The target is a DUF397 domain-containing protein from Amycolatopsis: MTTSPPRFADHEFRKAARSEPKQNCVRVARRDGWVEVRDDKLQGRPEYATRALRLTEADFDDYQMAVREGRQQVGHSLETVRRDSDGMYVFRHRDVPSIELEFTFDEVNAFLDGVVKGEFDLSAYAAA

The starting binder is a nanobody (VHH): EVQLVESGGGLVQAGGSLRLSCVASGINIKDNFMAWYRQPPGNERDWVATIFNDYTGYADSVKGRFTVSRDNAKNTLYLQMNSLEPEDTATYYCWDFFNEIWGQGTLVTVSS

Folding the sequences together gives this model.
């Protein structure tokens, strides 16, 4: 693992197979011990890269295991918390809470479908 | 309001079977992220099984013996428990991931 995240190219970001081609979605890239999470809604804007969540692959895989067990997401390095006021989901890194991504239920449903199916596992990125 | 009501618990001898039900109201169980947990006497709640879309997942201690399923028309989650062992004795809870709601639980006692 490097001591800092790599710069991910756009093609390295994957979305869940359940997401429709035109739907906004959670985008995930992983390589060299790091994971970056981005919001499709921000593509074409500077915020796409600057409002991104960055965490280690170990922390991301811990989050993925918690999801598969149906556990609460609060208290992990990646937190995904439902906001009761509007039903949106807030994604943030626990240690960098100033950066938040906001997703609809449909975006989160598709993302979590990808998580439980292993679509964001390391093996999915190392397909060659 | 969202409400989850478990049923089907009871006393059963080792090697027996039970089917637990969790009836949901205030939500549509289709497309929802649901799990079964259990709390053995004097212990923490332990994850048992998850169902979400077409995914099912199981704790190692129950794989091959327990099956989670749902009936969307009845808005009901099921846990089929076969080859029960005394270590399966616990209060069983259903859990709604998105709404963060627990049911009241149903007690399963497995006697030797």
């Amino acid at each position: 693992m490097t001591t800092s995240p790599p710069r991910f190219a756009d093609h390295e970001f994957r979305k869940a197979a359940r997401s429709e081609p035109k739907q906004n979605c959670v985008r995930v890239a992983r390589r060299d011990g790091w994971v970056e999470v981005r919001d499709d809604k921000l593509q074409g804007r500077p915020e796409y890269a600057t409002r991104a969540l960055r965490l280690t692959e170990a922390d991301f895989d811990d989050y993925q295991m918690a999801v598969r067990e149906g556990r609460q997401q609060v208290g992990h390095s990646l937190e995904t918390v439902r906001r009761d006021s509007d039903g949106m989901y807030v994604f943030r890194h626990r240690d960098v809470p100033s950066i938040e991504l906001e997703f609809t239920f449909d975006e989160v449903n598709a993302f979590l479908d990808g998580v439980v199916k292993g679509e964001f596992d390391l093996s999915a990125y190392a397909a060659a | 309001e969202v409400q989850l009501v478990e049923s089907g618990g009871g006393l059963v001898q080792a090697g027996g079977s039970l089917r637990l039900s969790c009836v949901a109201s205030g939500i549509n169980i289709k497309d929802n992220f649901m799990a079964w947990y259990r709390q053995p006497p004097g212990n923490e709640r332990d994850w048992v099984a998850t169902i979400f879309n077409d995914y099912t997942g199981y704790a190692d201690s129950v794989k091959g013996r327990f099956t989670v399923s749902r009936d969307n028309a009845k808005n009901t989650l099921y846990l089929q428990m076969n080859s029960l062992e005394p270590e399966d004795t616990a209060t069983y809870y259903c859990w709604d991931f998105f709404n963060e709601i627990w049911g009241q639980g149903t007690l399963v006692t497995v006697s030797s």

The site centers on two helical stretches of the target. One carries F105, N109, L112, D113, V116 and K117; the other carries V67 to E69 and leads into the G70 to Q73 loop. Numbering is sequential along each chain, with no antibody scheme. All structures and binding outcomes here are computational estimates, and none has been measured.

What happens when the binder's CDR1 changes from F to N at position 33?

Result: Binding is predicted to weaken greatly. F33 rests against target V67, G70, L112 and V116, whereas the variant has no reliable bound structure. A small polar amide probably suits this hydrophobic patch poorly.

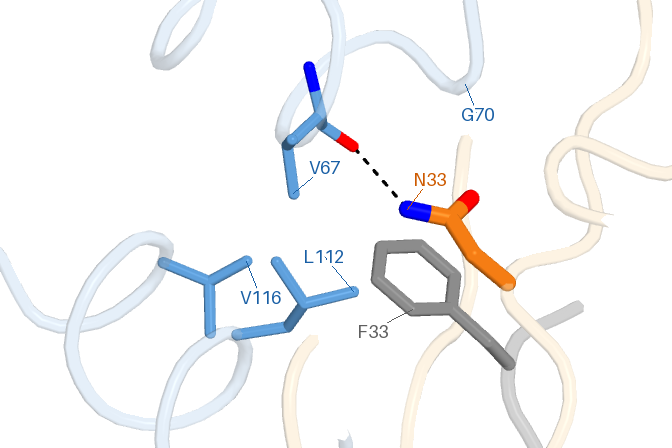
F to N at position 33, with the old side chain gray, the new one orange, and target V67, G70, L112 and V116 blue. Each close-up shows one of several predicted models, with close polar atoms joined by dashes; the text goes by what most predictions agree on, which may be fewer bonds.

What about D to P at position 31, Y to D at 55 and F to I at 97?

Result: The combination is predicted to be strongly deleterious. Originally, D31 grazes target F105 and N109, Y55 meets R68 and V116, and F97 lies against the loop and L112. The variant cannot be placed confidently, and no single mutation can be blamed.

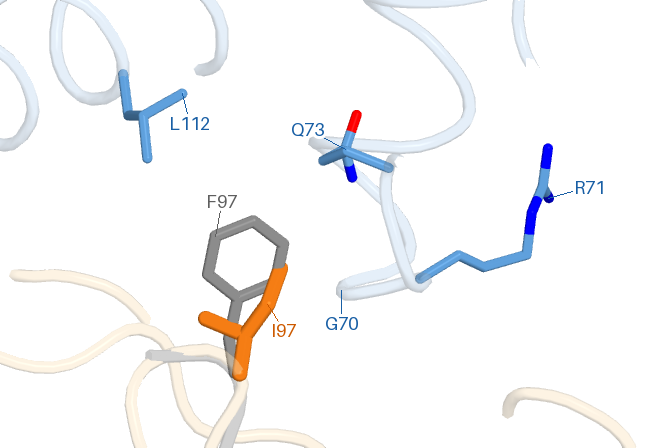
F to I at position 97, overlaid on the earlier pose beside target G70, R71, Q73 and L112.

How does F to S at position 97, in CDR3, fare alone?

Result: It is predicted to weaken binding sharply. Serine touches target G70 and hydrogen bonds to its backbone, but loses R71, Q73 and L112. The new bond apparently cannot replace the ring's packing.

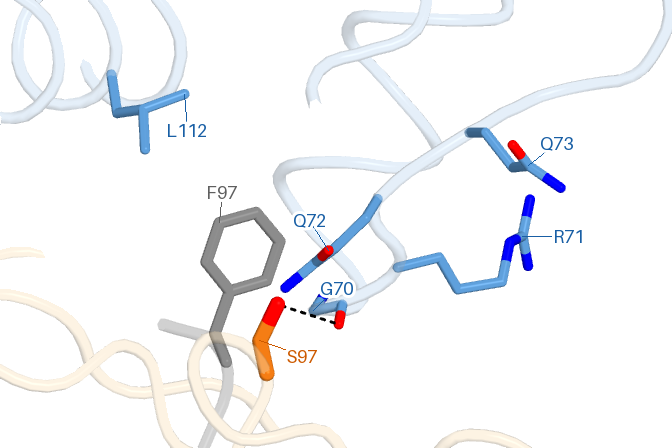
F to S at position 97, with target G70 to Q73 and L112.

What follows from T to G at position 50, F to W at 52 and E to Q at 100?

Result: Predicted binding is much weaker. T50 normally bonds to the backbone of target R68, F52 covers the helix from N109 to V116, and E100 bonds to Q72. No dependable pose emerges to show which change matters.

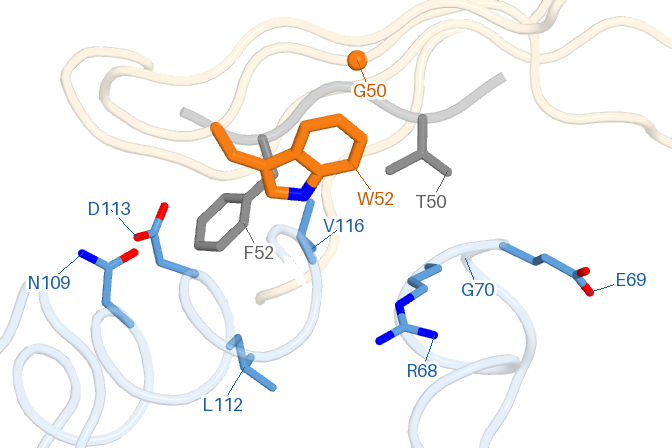
F to W at position 52 and T to G at 50, with target R68, N109, L112, D113 and V116.

And F to Q at position 33, F to A at 98 and N to D at 99?

Result: This variant is predicted to be highly deleterious, and its placement is uncertain. N99 only brushes target R82, but F98 sits against Y89, F105 and L112. Removing that ring along with F33 plausibly costs hydrophobic packing.

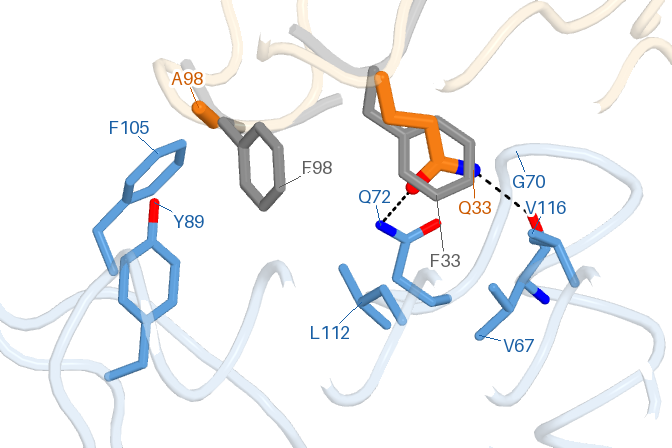
F to Q at position 33 and F to A at 98, with target V67, Y89, F105, L112 and V116.

What do D to I at position 31, N to Y at 32 and N to H at 53 do?

Result: Together they are predicted to strengthen binding, and this variant replaces the start as the best design so far. Positions 31 and 32, previously hardly engaged, now both lie against target F105, and the backbone of I31 bonds to N109. H53 keeps the bond to target D113, adds one to N109 and reaches R18. Nearby, binder F98 gains a backbone bond to Y89. Covering F105 with nonpolar surface may help, though no mutation is tested separately.

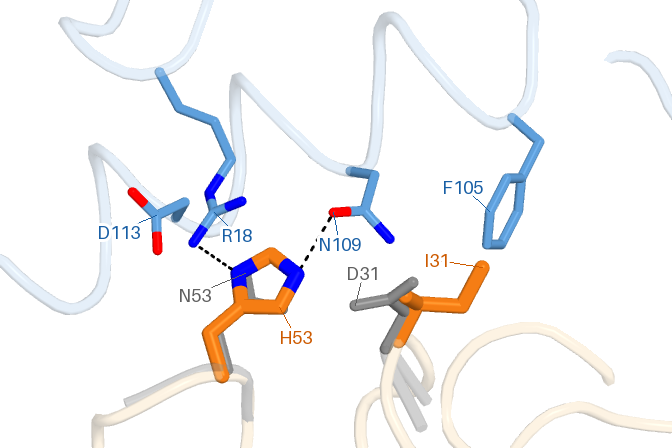
N to H at position 53 and D to I at 31, with target R18, F105, N109 and D113.

On that design, what does F to Y at position 97 do?

Result: It is predicted to be neutral, and F97 stays. Either ring contacts target G70 and L112, suggesting that the hydroxyl is tolerated but adds little.

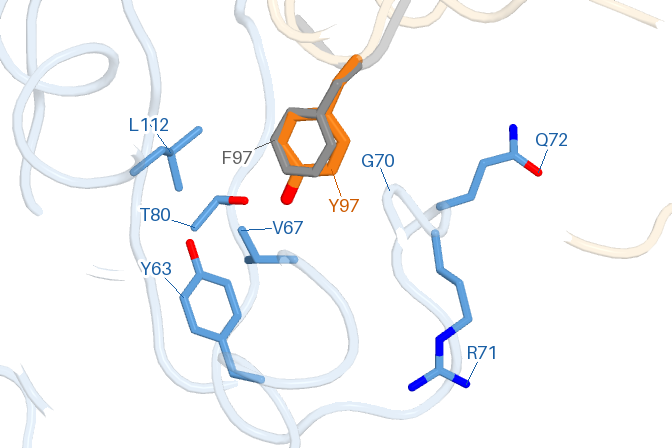
F to Y at position 97, with target V67, G70, R71 and L112.

How about F to W at position 33?

Result: The mutation is predicted to weaken binding substantially. Tryptophan retains target V67, G70 and V116 and adds L112, so the contacts do not explain the drop. Its bulk may be hard to accommodate.

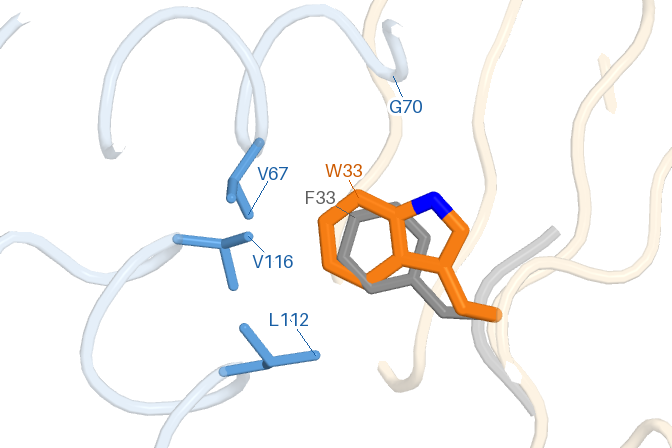
F to W at position 33, with target V67, G70, L112 and V116.

What comes of I to M at position 31, W to Y at 95 and F to Y at 98?

Result: The set is predicted to be deleterious. M31 keeps the backbone bond to target N109 but loses F105. Y95 exchanges a bond to the G70 backbone for contact with Q72, while Y98 trades packing against V108 and N109 for a hydrogen bond to N109.

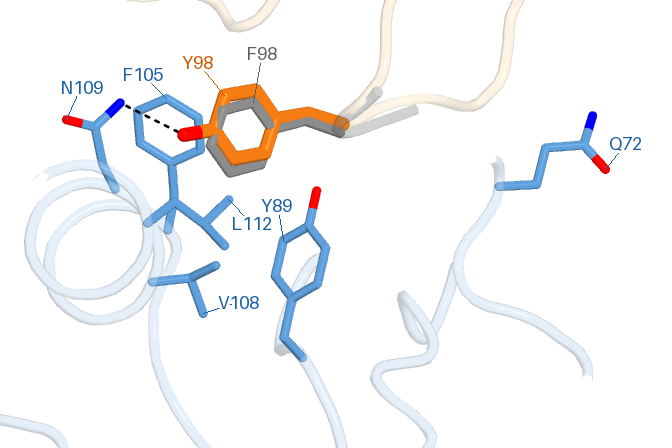
F to Y at position 98 in the triple variant, with target Y89, F105, V108, N109 and L112.

What does F to Y at position 98 do by itself?

Result: It is predicted to weaken binding. The same trade occurs, with target Y89, F105 and L112 still in contact. A hydroxyl in these largely hydrophobic surroundings may cost more than its bond returns.

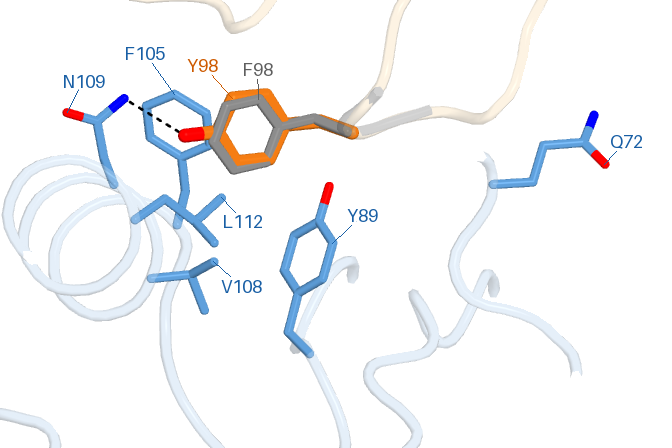
F to Y at position 98 alone, with target Y89, F105, V108, N109 and L112.

What if F to Y at position 33 joins F to D at 52 and H to F at 53?

Result: A large loss of binding is predicted, with no trustworthy pose. Aspartate replaces a ring lying on target L112, D113 and V116, and might repel D113. F53 cannot make histidine's side-chain hydrogen bonds, and Y33 adds polarity where the old ring meets V67. Any of these could contribute.

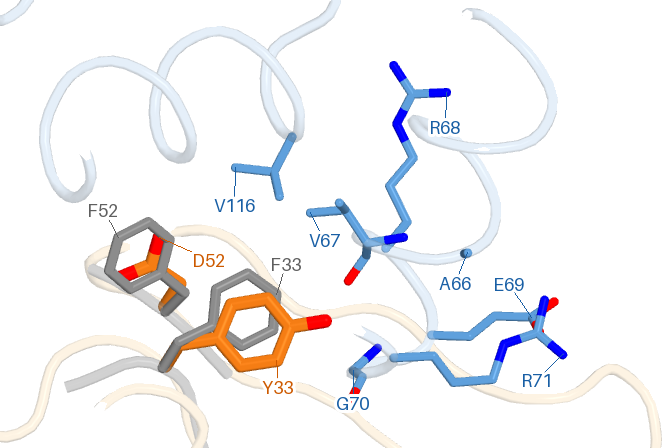
F to Y at position 33 and F to D at 52, overlaid on the earlier pose near target A66 to R71 and V116.

How about F to L at position 33?

Result: It is predicted to be beneficial, and L33 joins the best design so far. Leucine only grazes target V67 and G70, where phenylalanine packs against both and V116. Binder T50 regains packing against R68, while H53 and F98 lose some contacts. These shifts offer no clear explanation, but a smaller, still hydrophobic residue may let its neighbors settle better.

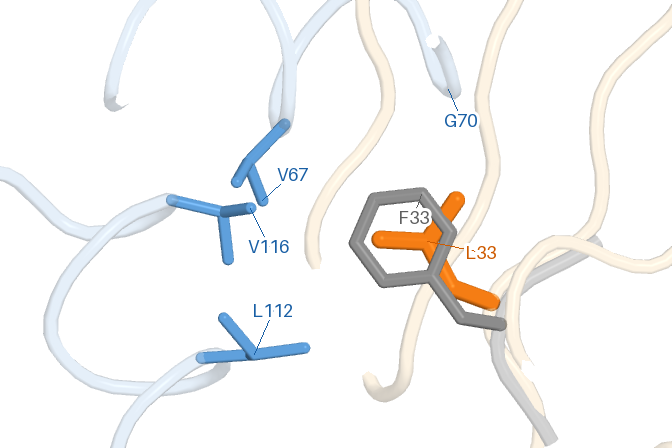
F to L at position 33, with target V67, G70, L112 and V116.

What happens with F to N at position 52, H to D at 53 and F to W at 97?

Result: Binding is predicted to weaken severely. W97 reaches more of the target, and D53 forms a salt bridge with R18. However, D53 also sits near the like charge of D113, N52 retains only V116, and binder D54 loses its salt bridge to K117. The CDR2 losses may outweigh the gains.

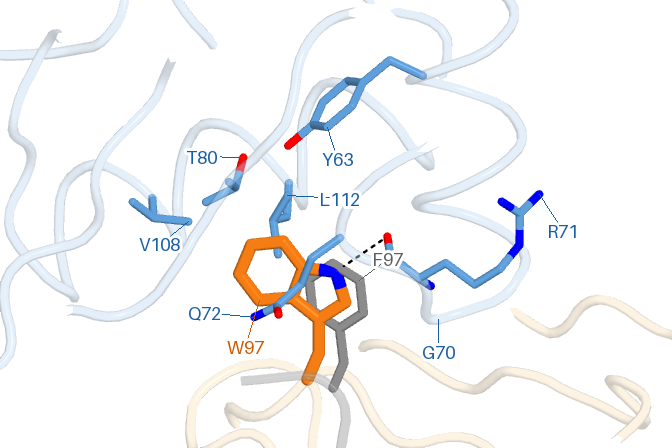
F to W at position 97, with target G70, R71, Q72, T80, V108 and L112.

What is the effect of Y to R at position 32?

Result: It is predicted to be deleterious. Both residues touch target F105, so contacts alone give no reason. An aromatic ring probably partners that phenylalanine better than a flexible, charged chain.

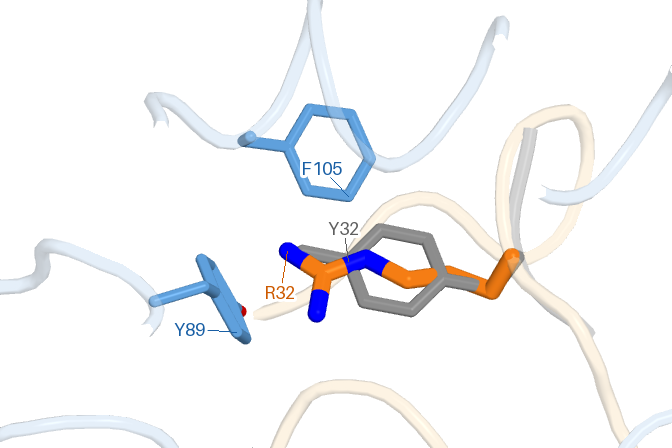
Y to R at position 32, with target Y89 and F105.

How do T to F at position 50, D to N at 54 and F to Y at 98 fare?

Result: They are predicted to weaken binding greatly. F50 lies along target R68 to G70 without threonine's hydrogen bond, N54 loses the K117 salt bridge, and Y98 bonds to N109 instead of Y89. Binder Y37 and W95 also lose their bonds to the E69 and G70 backbone, suggesting a shifted fit.

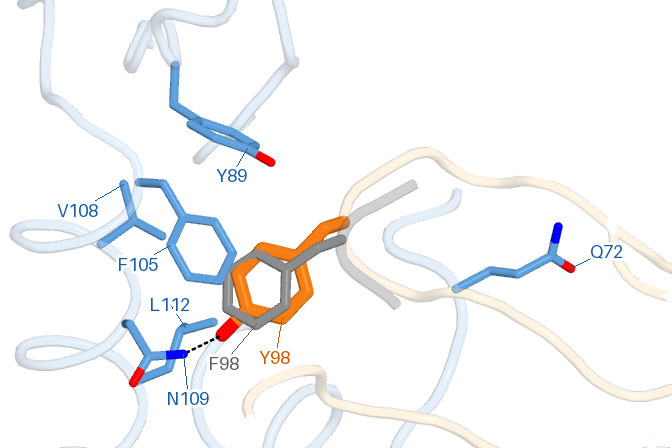
F to Y at position 98, with target Q72, Y89, F105, N109 and L112.

What about T to D at position 50, D to W at 54 and E to H at 100?

Result: The variant is predicted to be strongly deleterious. The original residues make polar contacts with target R68, K117 and Q72, respectively. Disrupting these may matter, but the new pose is too uncertain to tell.

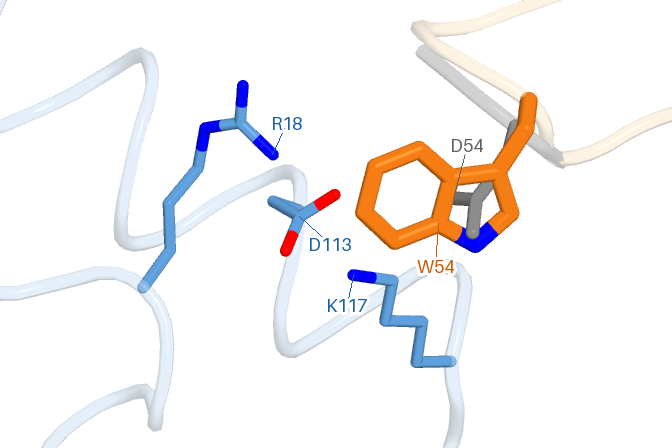
D to W at position 54, overlaid on the earlier pose with target R18, D113 and K117.

What do F to M at position 52, D to S at 54 and Y to R at 55 do?

Result: Much weaker binding is predicted, without a reliable placement. CDR2 gives up both rings that meet target V116 and its charged partner for K117, while R55 might repel target R68. Their separate effects are unknown.

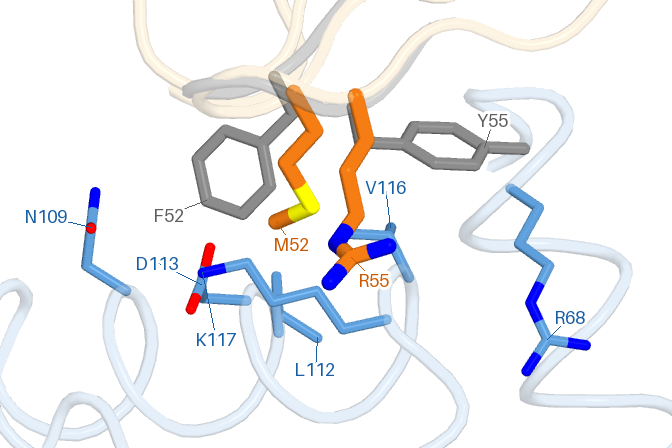
F to M at position 52 and Y to R at 55, with target R68, L112, D113, V116 and K117.

The overall best design carries I31, Y32, L33 and H53, and is predicted to bind far more strongly than the start, with a confidently modelled interface: EVQLVESGGGLVQAGGSLRLSCVASGINIKIYLMAWYRQPPGNERDWVATIFHDYTGYADSVKGRFTVSRDNAKNTLYLQMNSLEPEDTATYYCWDFFNEIWGQGTLVTVSS

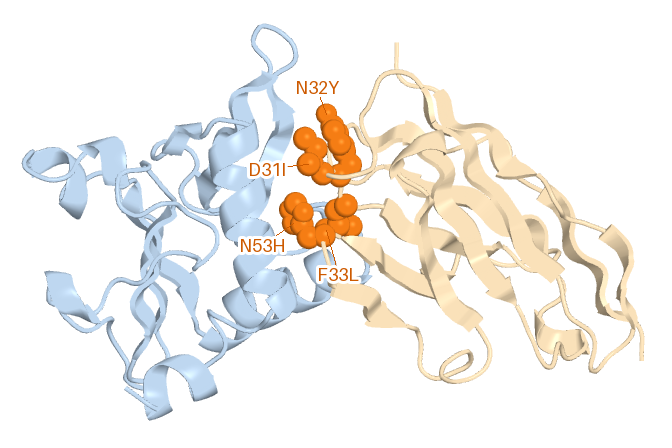
The final complex, with the target pale blue, the binder pale orange and side chains changed from the start as orange spheres.

What does this target want from a binder? The predictions favor hydrophobic cover for its helices: binder F52 and Y55 around target V116, F97 and F98 around L112, and I31 and Y32 against F105. Position 97 accepts phenylalanine or tyrosine, whereas 98 prefers phenylalanine. At 33, leucine does best among the residues tried. Polar contacts complete the modelled interface, with binder Y37, W47, T50 and W95 bonding to the target backbone from R68 to G70, H53 to R18 and N109, and E100 to Q72, while D54 pairs with K117.

The predictions argue against asparagine or tryptophan at 33, serine at 97, tyrosine at 98 and arginine at 32. Replacing T50, F52, D54 or Y55 also looks risky, although that evidence comes only from combined mutations. Here, a side chain of suitable size and polarity appears to matter more than extra contacts.